# Nanobody mutations against a yippee-like protein

The target was a yippee-like protein from Eumetazoa, and the sequence used may represent one domain of it. The site was made mostly of strands and loops, with aromatic and aliphatic side chains among charged ones.

Target sequence: MGVVFLEHPNGPRYYCCKTCHSTPLTNRSEIMSTRFQGATGRAYLFRSCINVRLLKAETRMMITGRHKVRDVVCKLCSVKLGWWYEFATEEDQRYKEGHFILERDLIEEQTGLVESSDTSVDQNDQYM

Starting nanobody (VHH): QVQLQESGGGLVQPGGSLRLSCAASGTDLNINNAGWYRQAPGKERELVASILSNGLITYAESVEGRFTISRDNVKNTLYLQMNSLKPEDTAMYYCRDFFGRSWGQGTQVTVSS

Predicted structure:
């Protein structure tokens, strides 16, 4: 068997796979919307992700119309985390194409190392 | 403003090859998720191949093993190498930056049997 190589996020706040606790998935700065729903509740739409695999494409009928999606799984532990939008039938839904849904209950926010060169005046970034 | 210009289509015999190009301006295909769609008359547009910012590549099942997506970071250009072409590949092919909401005019690929 081969080894699994993981990329590391460069941002101060990021999300990891909640099941394995250590696989980083995306920076908080990649959020496009927090107003989506998945099977486990609230879901976030992210611009891009790392350390995931995409499964085969499937057609899903959603309240907003027919979509073609690929399930997104953790690269390390293979748990399902959400989906990736390949195609949306309705024109007003096409902004989702190429982007990732991760379900909030399946991911866990972490804080990266904050370098001593200063930090921010933004209180949301001040954890140490 | 994002501009995408596809080229490289044409008429080819079954079993032949073509290489499609997509030159981009107003967007950076190297850091965005990008891909190729195709649409045949009377059919729904379908994603043929994508290349994501994290390096993942996807292919439609019908083209896997025959088509190769790639990009040139210096030229800001997306490519689709199409080998072993079949009549079923006949369609208009469109380049897409997934952050943008427009497509170019496309490039026609016709595989005559």
């Amino acid at each position: 068997m081969g080894v699994v190589f993981l990329e590391h996020p460069n941002g101060p706040r990021y999300y990891c796979c909640k099941t394995c606790h250590s696989t980083p998935l995306t920076n908080r700065s990649e959020i496009m919307s927090t107003r989506f729903q998945g099977a486990t509740g609230r879901a976030y739409l992210f611009r891009s992700c790392i350390n995931v695999r995409l499964l085969k494409a499937e057609t899903r009928m959603m309240i907003t119309g027919r979509h073609k999606v690929r399930d997104v799984v953790c690269k390390l532990c293979s748990v399902k985390l959400g989906w990736w939008y390949e195609f949306a039938t309705e024109e007003d839904q096409r902004y989702k194409e190429g982007h990732f849904i991760l379900e909030r209950d399946l991911i866990e926010e972490q804080t990266g190392l904050v370098e001593s060169s200063d930090t921010s005046v933004d209180q949301n970034d001040q954890y140490m | 403003q994002v501009q995408l210009q596809e080229s490289g289509g044409g008429l080819v015999q079954p079993g032949g090859s073509l290489r499609l190009s997509c030159a981009a301006s107003g967007t950076d295909l190297n850091i965005n998720n990008a891909g190729w769609y195709r649409q045949a008359p009377g059919k729904e547009r379908e994603l043929v191949a994508s290349i994501l910012s994290n390096g993942l590549i996807t292919y439609a099942e019908s083209v896997e093993g025959r088509f190769t997506i790639s990009r040139d970071n210096v030229k800001n250009t997306l490519y689709l190498q199409m080998n072993s072409l079949k009549p079923e590949d006949t369609a208009m092919y469109y380049c897409r930056d997934f952050f943008g909401r427009s497509w170019g005019q496309g490039t026609q690929v016709t595989v005559s049997s």

Residues are numbered sequentially along each chain, not by an antibody scheme. All structures and binding effects described here were computed, and none was measured experimentally. Each candidate was made by mutating the reference, the best nanobody up to that point, and was compared with it.

## F98->Q

In the binder's CDR3, F98 lay against target E97 and G98. The predicted effect of glutamine was strongly negative, and the mutation was dropped. No reliable binding pose emerged, perhaps because a flexible amide could not replace a flat ring against this surface.

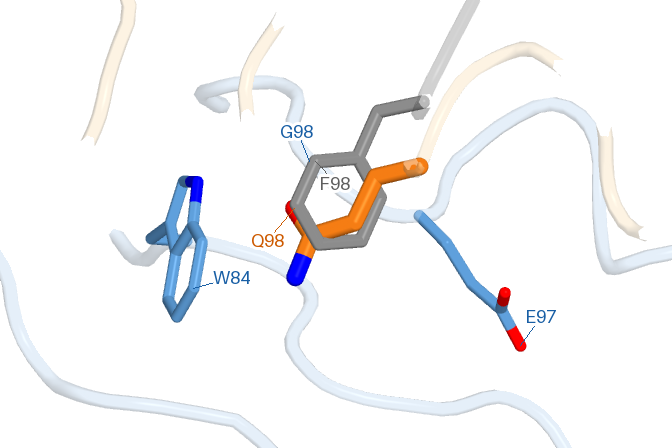
F98->Q beside target W84, E97 and G98, with the old side chain gray, the new one orange and target residues blue. Here and below, any dashes link polar atoms that lie close in one sampled model; the text counts only contacts that most of the models share.

## G100->S

Binder G100, also in CDR3, had no lasting contact with the target. Serine was predicted to be tolerated, without benefit, and the reference stayed. It found no partner either, which probably explained the neutral result, although binder R96 now lay near the like-charged target R94.

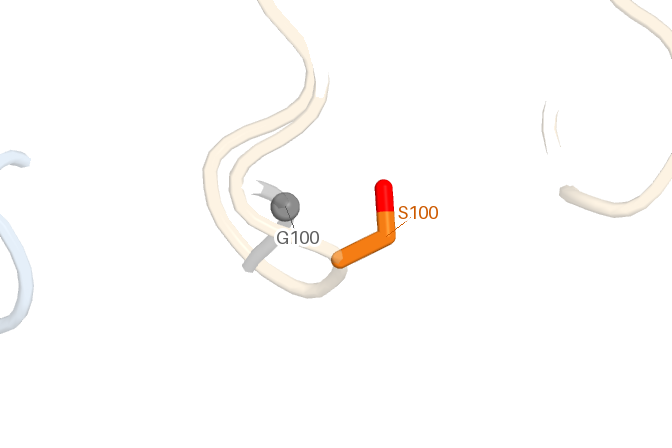
G100->S, with no target residue near enough to be drawn.

## T58->I

In CDR2, binder T58 rested on target R70. With isoleucine the candidate scored level with the reference and was not kept. The larger side chain reached target L54 and W84 as well as R70, but binder L56 lost target V52, and binder R96 came near target R94. These changes may have offset the added packing.

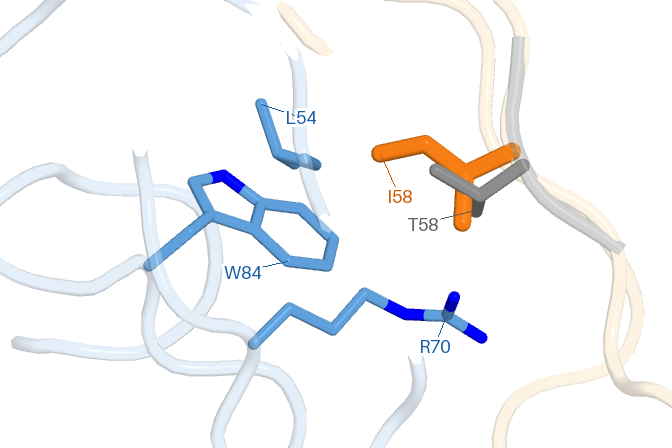
T58->I with target L54, R70 and W84.

## F98->S

This candidate put serine in place of binder F98, the ring against target E97 and G98. It scored far below the reference and was discarded. The complex could not be modelled with confidence. Since both a small and a longer polar residue had fared badly, the ring itself seemed to matter.

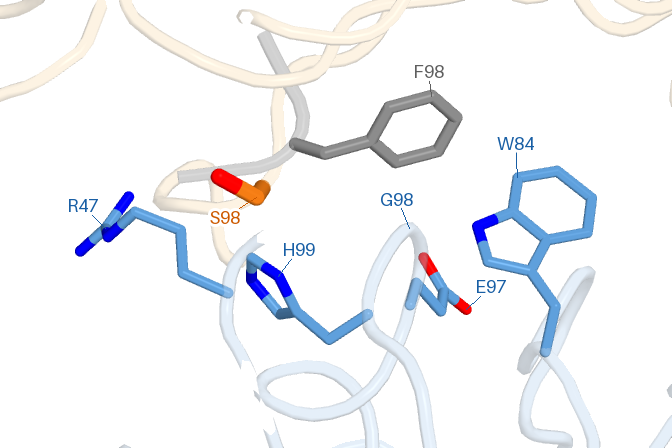
F98->S among target R47, W84, E97, G98 and H99.

## L52->F, N54->S, F98->Y and R101->H

In CDR2, binder L52 touched target W84, while binder N54 touched target I50 and hydrogen-bonded to the backbone of target C49. In CDR3, binder F98 covered target E97 and G98, and binder R101 met target Y95. The modelled interface improved, and this candidate became the reference.

Binder F52 spanned target L54, W84 and F100, and binder Y98 added target W84 to its earlier partners. Binder S54 kept target I50 without the hydrogen bond, and binder H101 stayed on target Y95. Elsewhere, binder S50 met target W84, binder T58 hydrogen-bonded to target R70, and binder N33 moved its hydrogen bond from target G98 to S48. Fuller packing around the target's tryptophan plausibly helped, but no single mutation could be credited.

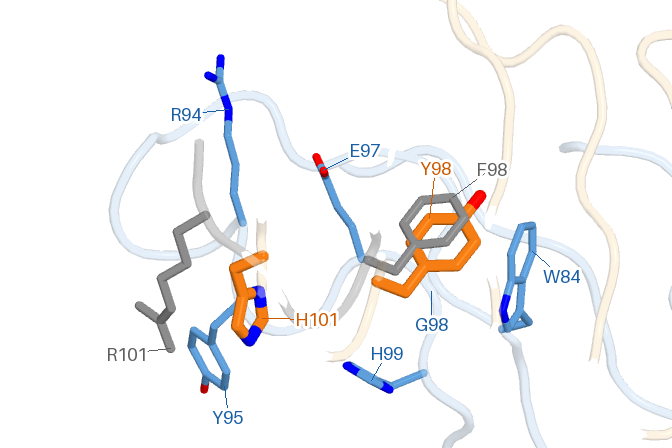
F98->Y and R101->H with target W84, R94, Y95, E97, G98 and H99.

## S50->P, L56->D, Y98->I and F99->L

Binder S50 and L56 in CDR2 touched target W84 and L54, respectively. Binder Y98 contacted target W84, E97 and G98, and binder F99 lay on target R47 and H99. Together the mutations were predicted to be severely damaging and were rejected. No dependable pose was found. Losing the aromatic rings, constraining the backbone with proline or placing a charge against leucine could each have contributed.

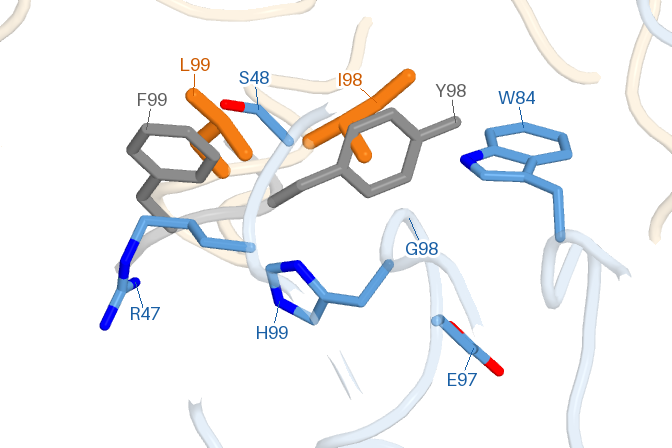
Y98->I and F99->L near target R47, W84, E97, G98 and H99.

## S50->G, F52->Y, S54->Y and Y98->I

Binder S50, F52 and Y98 all met target W84, and binder S54 touched target I50. The candidate was far inferior by the score, so the reference stood. The nanobody took a different pose, with its Y52 and I98 near target L113 and its Y54 against target H8, Y14, S22 and P24. Changing so much of the packing around target W84 may have undone the original fit.

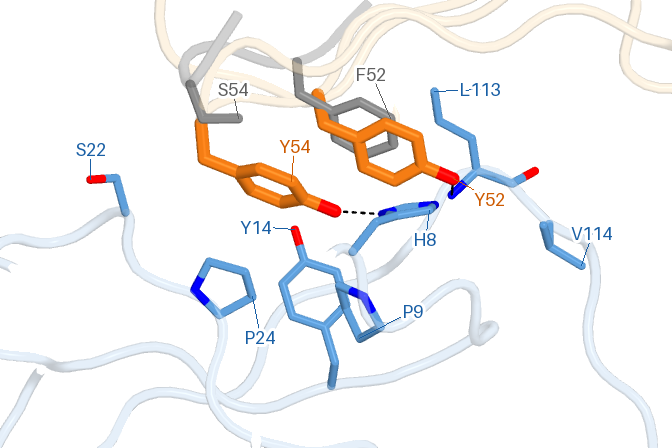
F52->Y and S54->Y near target H8, Y14, S22, P24 and L113, with the reference superimposed on the candidate's pose.

## F52->H, S54->T, T58->S and R96->G

Binder F52 contacted target L54, W84 and F100, and binder S54 met target I50. Binder T58 touched target L54 and hydrogen-bonded to target R70, while binder R96 in CDR3 formed a salt bridge with target E97. The predicted effect was strongly negative, and none of the mutations was retained. The pose was too uncertain to read. Removal of the salt bridge and a more polar ring at binder position 52 were plausible causes, though neither was tested alone.

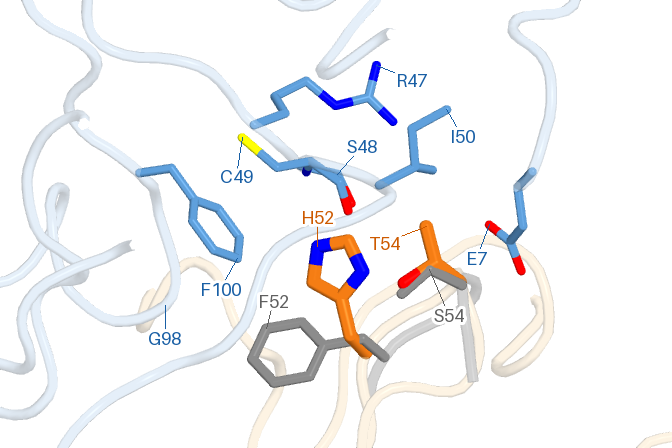
F52->H and S54->T near target S48, C49, I50 and F100, with the candidate superimposed on the reference's pose.

## L29->V

Binder L29 in CDR1 made no steady contact with the target. Valine was predicted to be advantageous and was carried into the new reference. It did not engage the target either. Binder R96 gained a hydrogen bond to the backbone of target R94, while binder N33 lost target S48 and binder F52 lost target L54. The contacts did not clearly explain the gain, which may have been indirect.

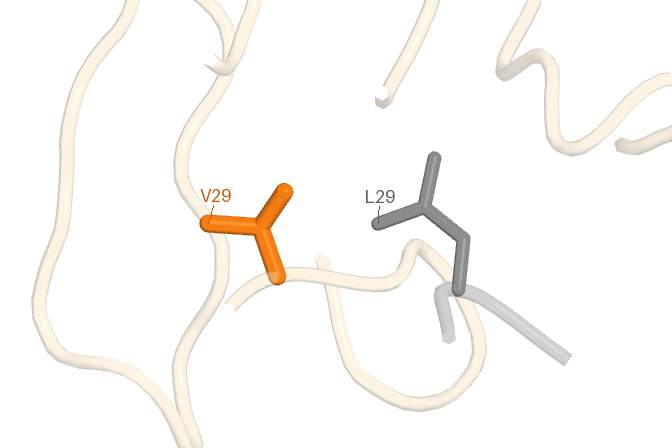
L29->V, with the earlier design superimposed on the candidate's pose and no target residue close enough to be drawn.

## S54->Q

Binder S54 sat against target I50. With glutamine there, the modelled interface deteriorated sharply, and serine was retained. The longer side chain touched target E30 as well as I50. Binder S50 lost target W84, binder L56 traded target L54 for V52, and binder T58 lost its hydrogen bond to target R70. The extra length probably displaced CDR2.

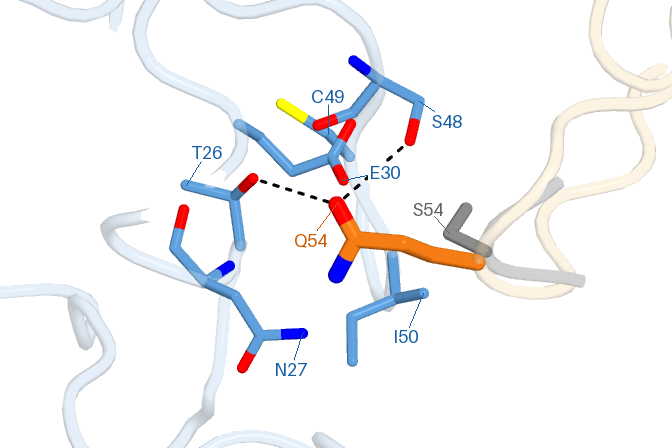
S54->Q near target E30, C49 and I50, with the reference superimposed on the candidate's pose.

## Y98->W

Binder Y98 lay against target W84, E97 and G98. The tryptophan candidate scored far below the reference and was set aside. It kept the same partners, but binder S50 and T58 both lost target W84, and the hydrogen bond to target R70 disappeared. The double ring was probably too bulky to let CDR2 sit closely, so aromatic character alone did not suffice.

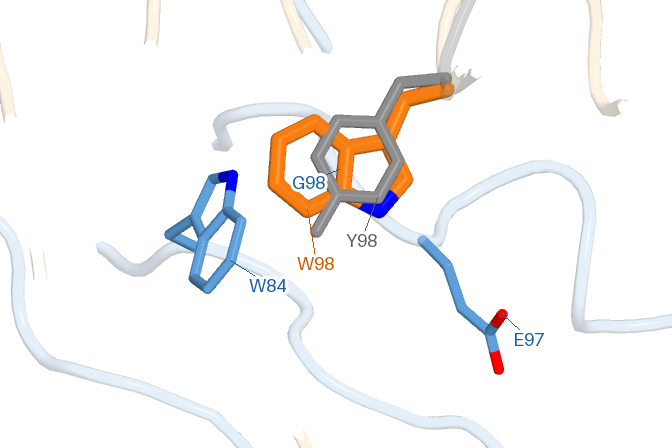
Y98->W against target W84, E97 and G98.

## S50->R

The small binder residue S50 touched target W84. Arginine was predicted to be highly damaging and was not adopted. No credible pose resulted, suggesting that there was little room for a long, charged side chain beside the tryptophan.

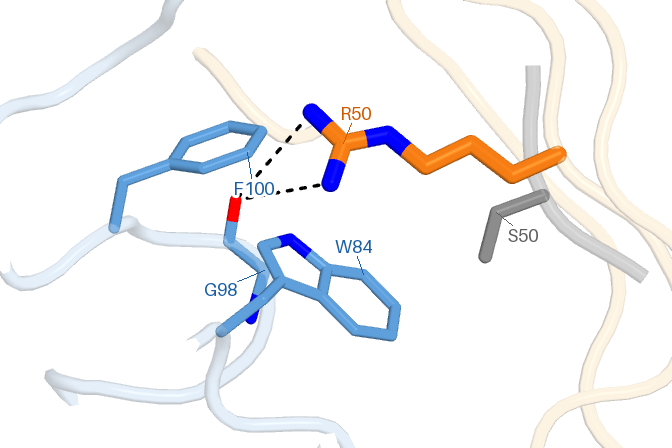
S50->R with target W84, G98 and F100.

## S50->A, S54->Q, L56->V and T58->G

Within CDR2, binder S50 touched target W84, binder S54 met target I50, and binder L56 contacted target L54 and F100. Binder T58 lay on target L54 and W84 and hydrogen-bonded to target R70. By the score this candidate was far inferior, leaving the reference unchanged.

Binder A50 kept target W84, and binder Q54 added a hydrogen bond to the backbone of target N51, but binder V56 and G58 made no stable contacts. Shortening those side chains may have hurt, although S54->Q had already fared badly alone.

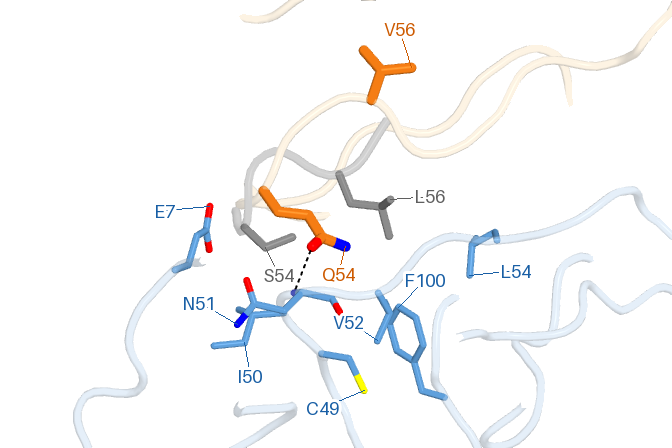
S54->Q and L56->V near target I50, N51, V52, L54 and F100.

## H101->R

Binder H101 rested on target Y95, and this mutation restored the starting arginine. The predicted effect was neutral, and histidine stayed. Arginine met the same tyrosine, suggesting that either flat group served and that R101->H had contributed little to the earlier gain.

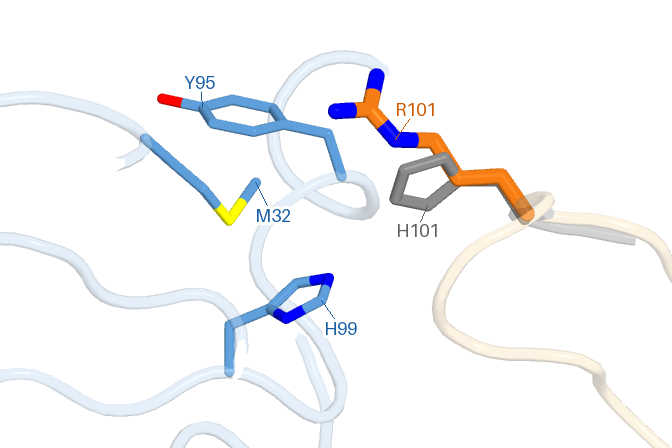
H101->R with target M32, Y95 and H99.

## T58->D

Binder T58 contacted target L54 and W84 and hydrogen-bonded to target R70. With aspartate the candidate scored above the reference and replaced it. The pose shifted, and binder D58 lay against target L54 and hydrogen-bonded to its backbone.

In the framework, binder Y37 moved its hydrogen bond from the backbone to the side chain of target E86 and packed against target E86 and F87. Binder E44 lost target F87 and its salt bridge with target R66. The new backbone bond and the resettled framework may together have explained the gain.

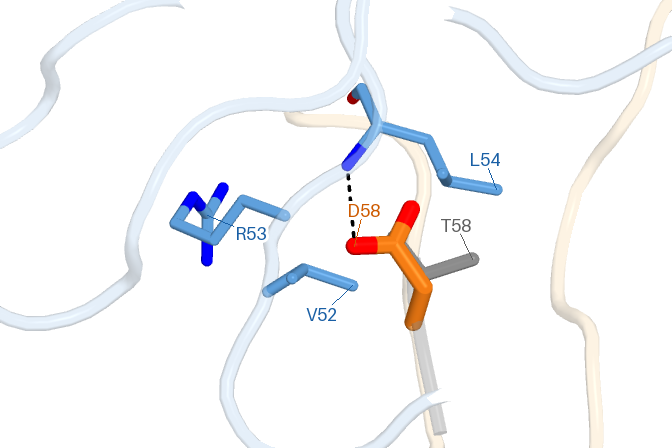
T58->D beside target V52, R53 and L54, with the earlier design superimposed on the candidate's pose.

## The resulting design

The T58->D candidate was the best overall. It carried L29->V, L52->F, N54->S, T58->D, F98->Y and R101->H, scored far above the starting nanobody, and had a confidently predicted interface.

Final sequence: QVQLQESGGGLVQPGGSLRLSCAASGTDVNINNAGWYRQAPGKERELVASIFSSGLIDYAESVEGRFTISRDNVKNTLYLQMNSLKPEDTAMYYCRDYFGHSWGQGTQVTVSS

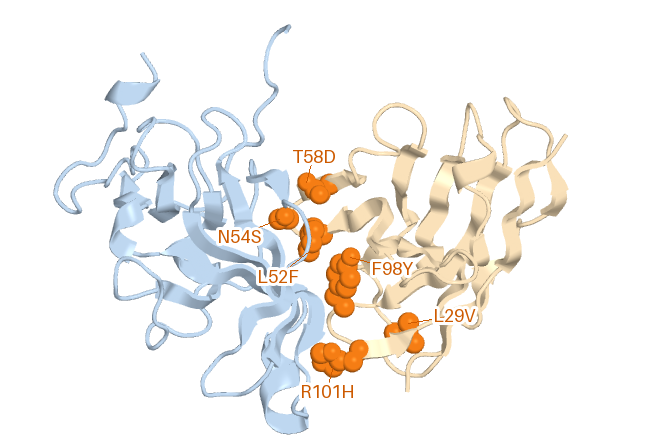
The whole final complex, with the target pale blue, the binder pale orange and side chains that differ from the start shown as orange spheres.

## What the predictions favored

The predictions favored a hydrophobic cluster around target W84 and F100, supplied by binder L47, F52, L56 and Y98. Binder position 98, against target W84 and G98, was the best-tested requirement: phenylalanine and tyrosine suited it, whereas glutamine, serine and tryptophan did not. Small side chains were preferred at binder positions 50 and 54, with S54 finally hydrogen-bonding to the backbone of target C49. At binder position 58, an aspartate bonded to the backbone of target L54 did better than threonine, while isoleucine had brought no gain.

Around this core, binder R96 paired with target E97, binder E64 paired with target R53, and binder F99 covered target R47, G98 and H99. Binder Y37 and W103 lay on target F87. None of these was mutated alone, so their importance was inferred mainly from the modelled contacts. Binder position 101 accepted histidine or arginine, and valine was favored at position 29 despite making no steady contact.

The changes to avoid, by these predictions, were removing or greatly enlarging the ring at binder position 98 and placing long side chains at binder positions 50 or 54.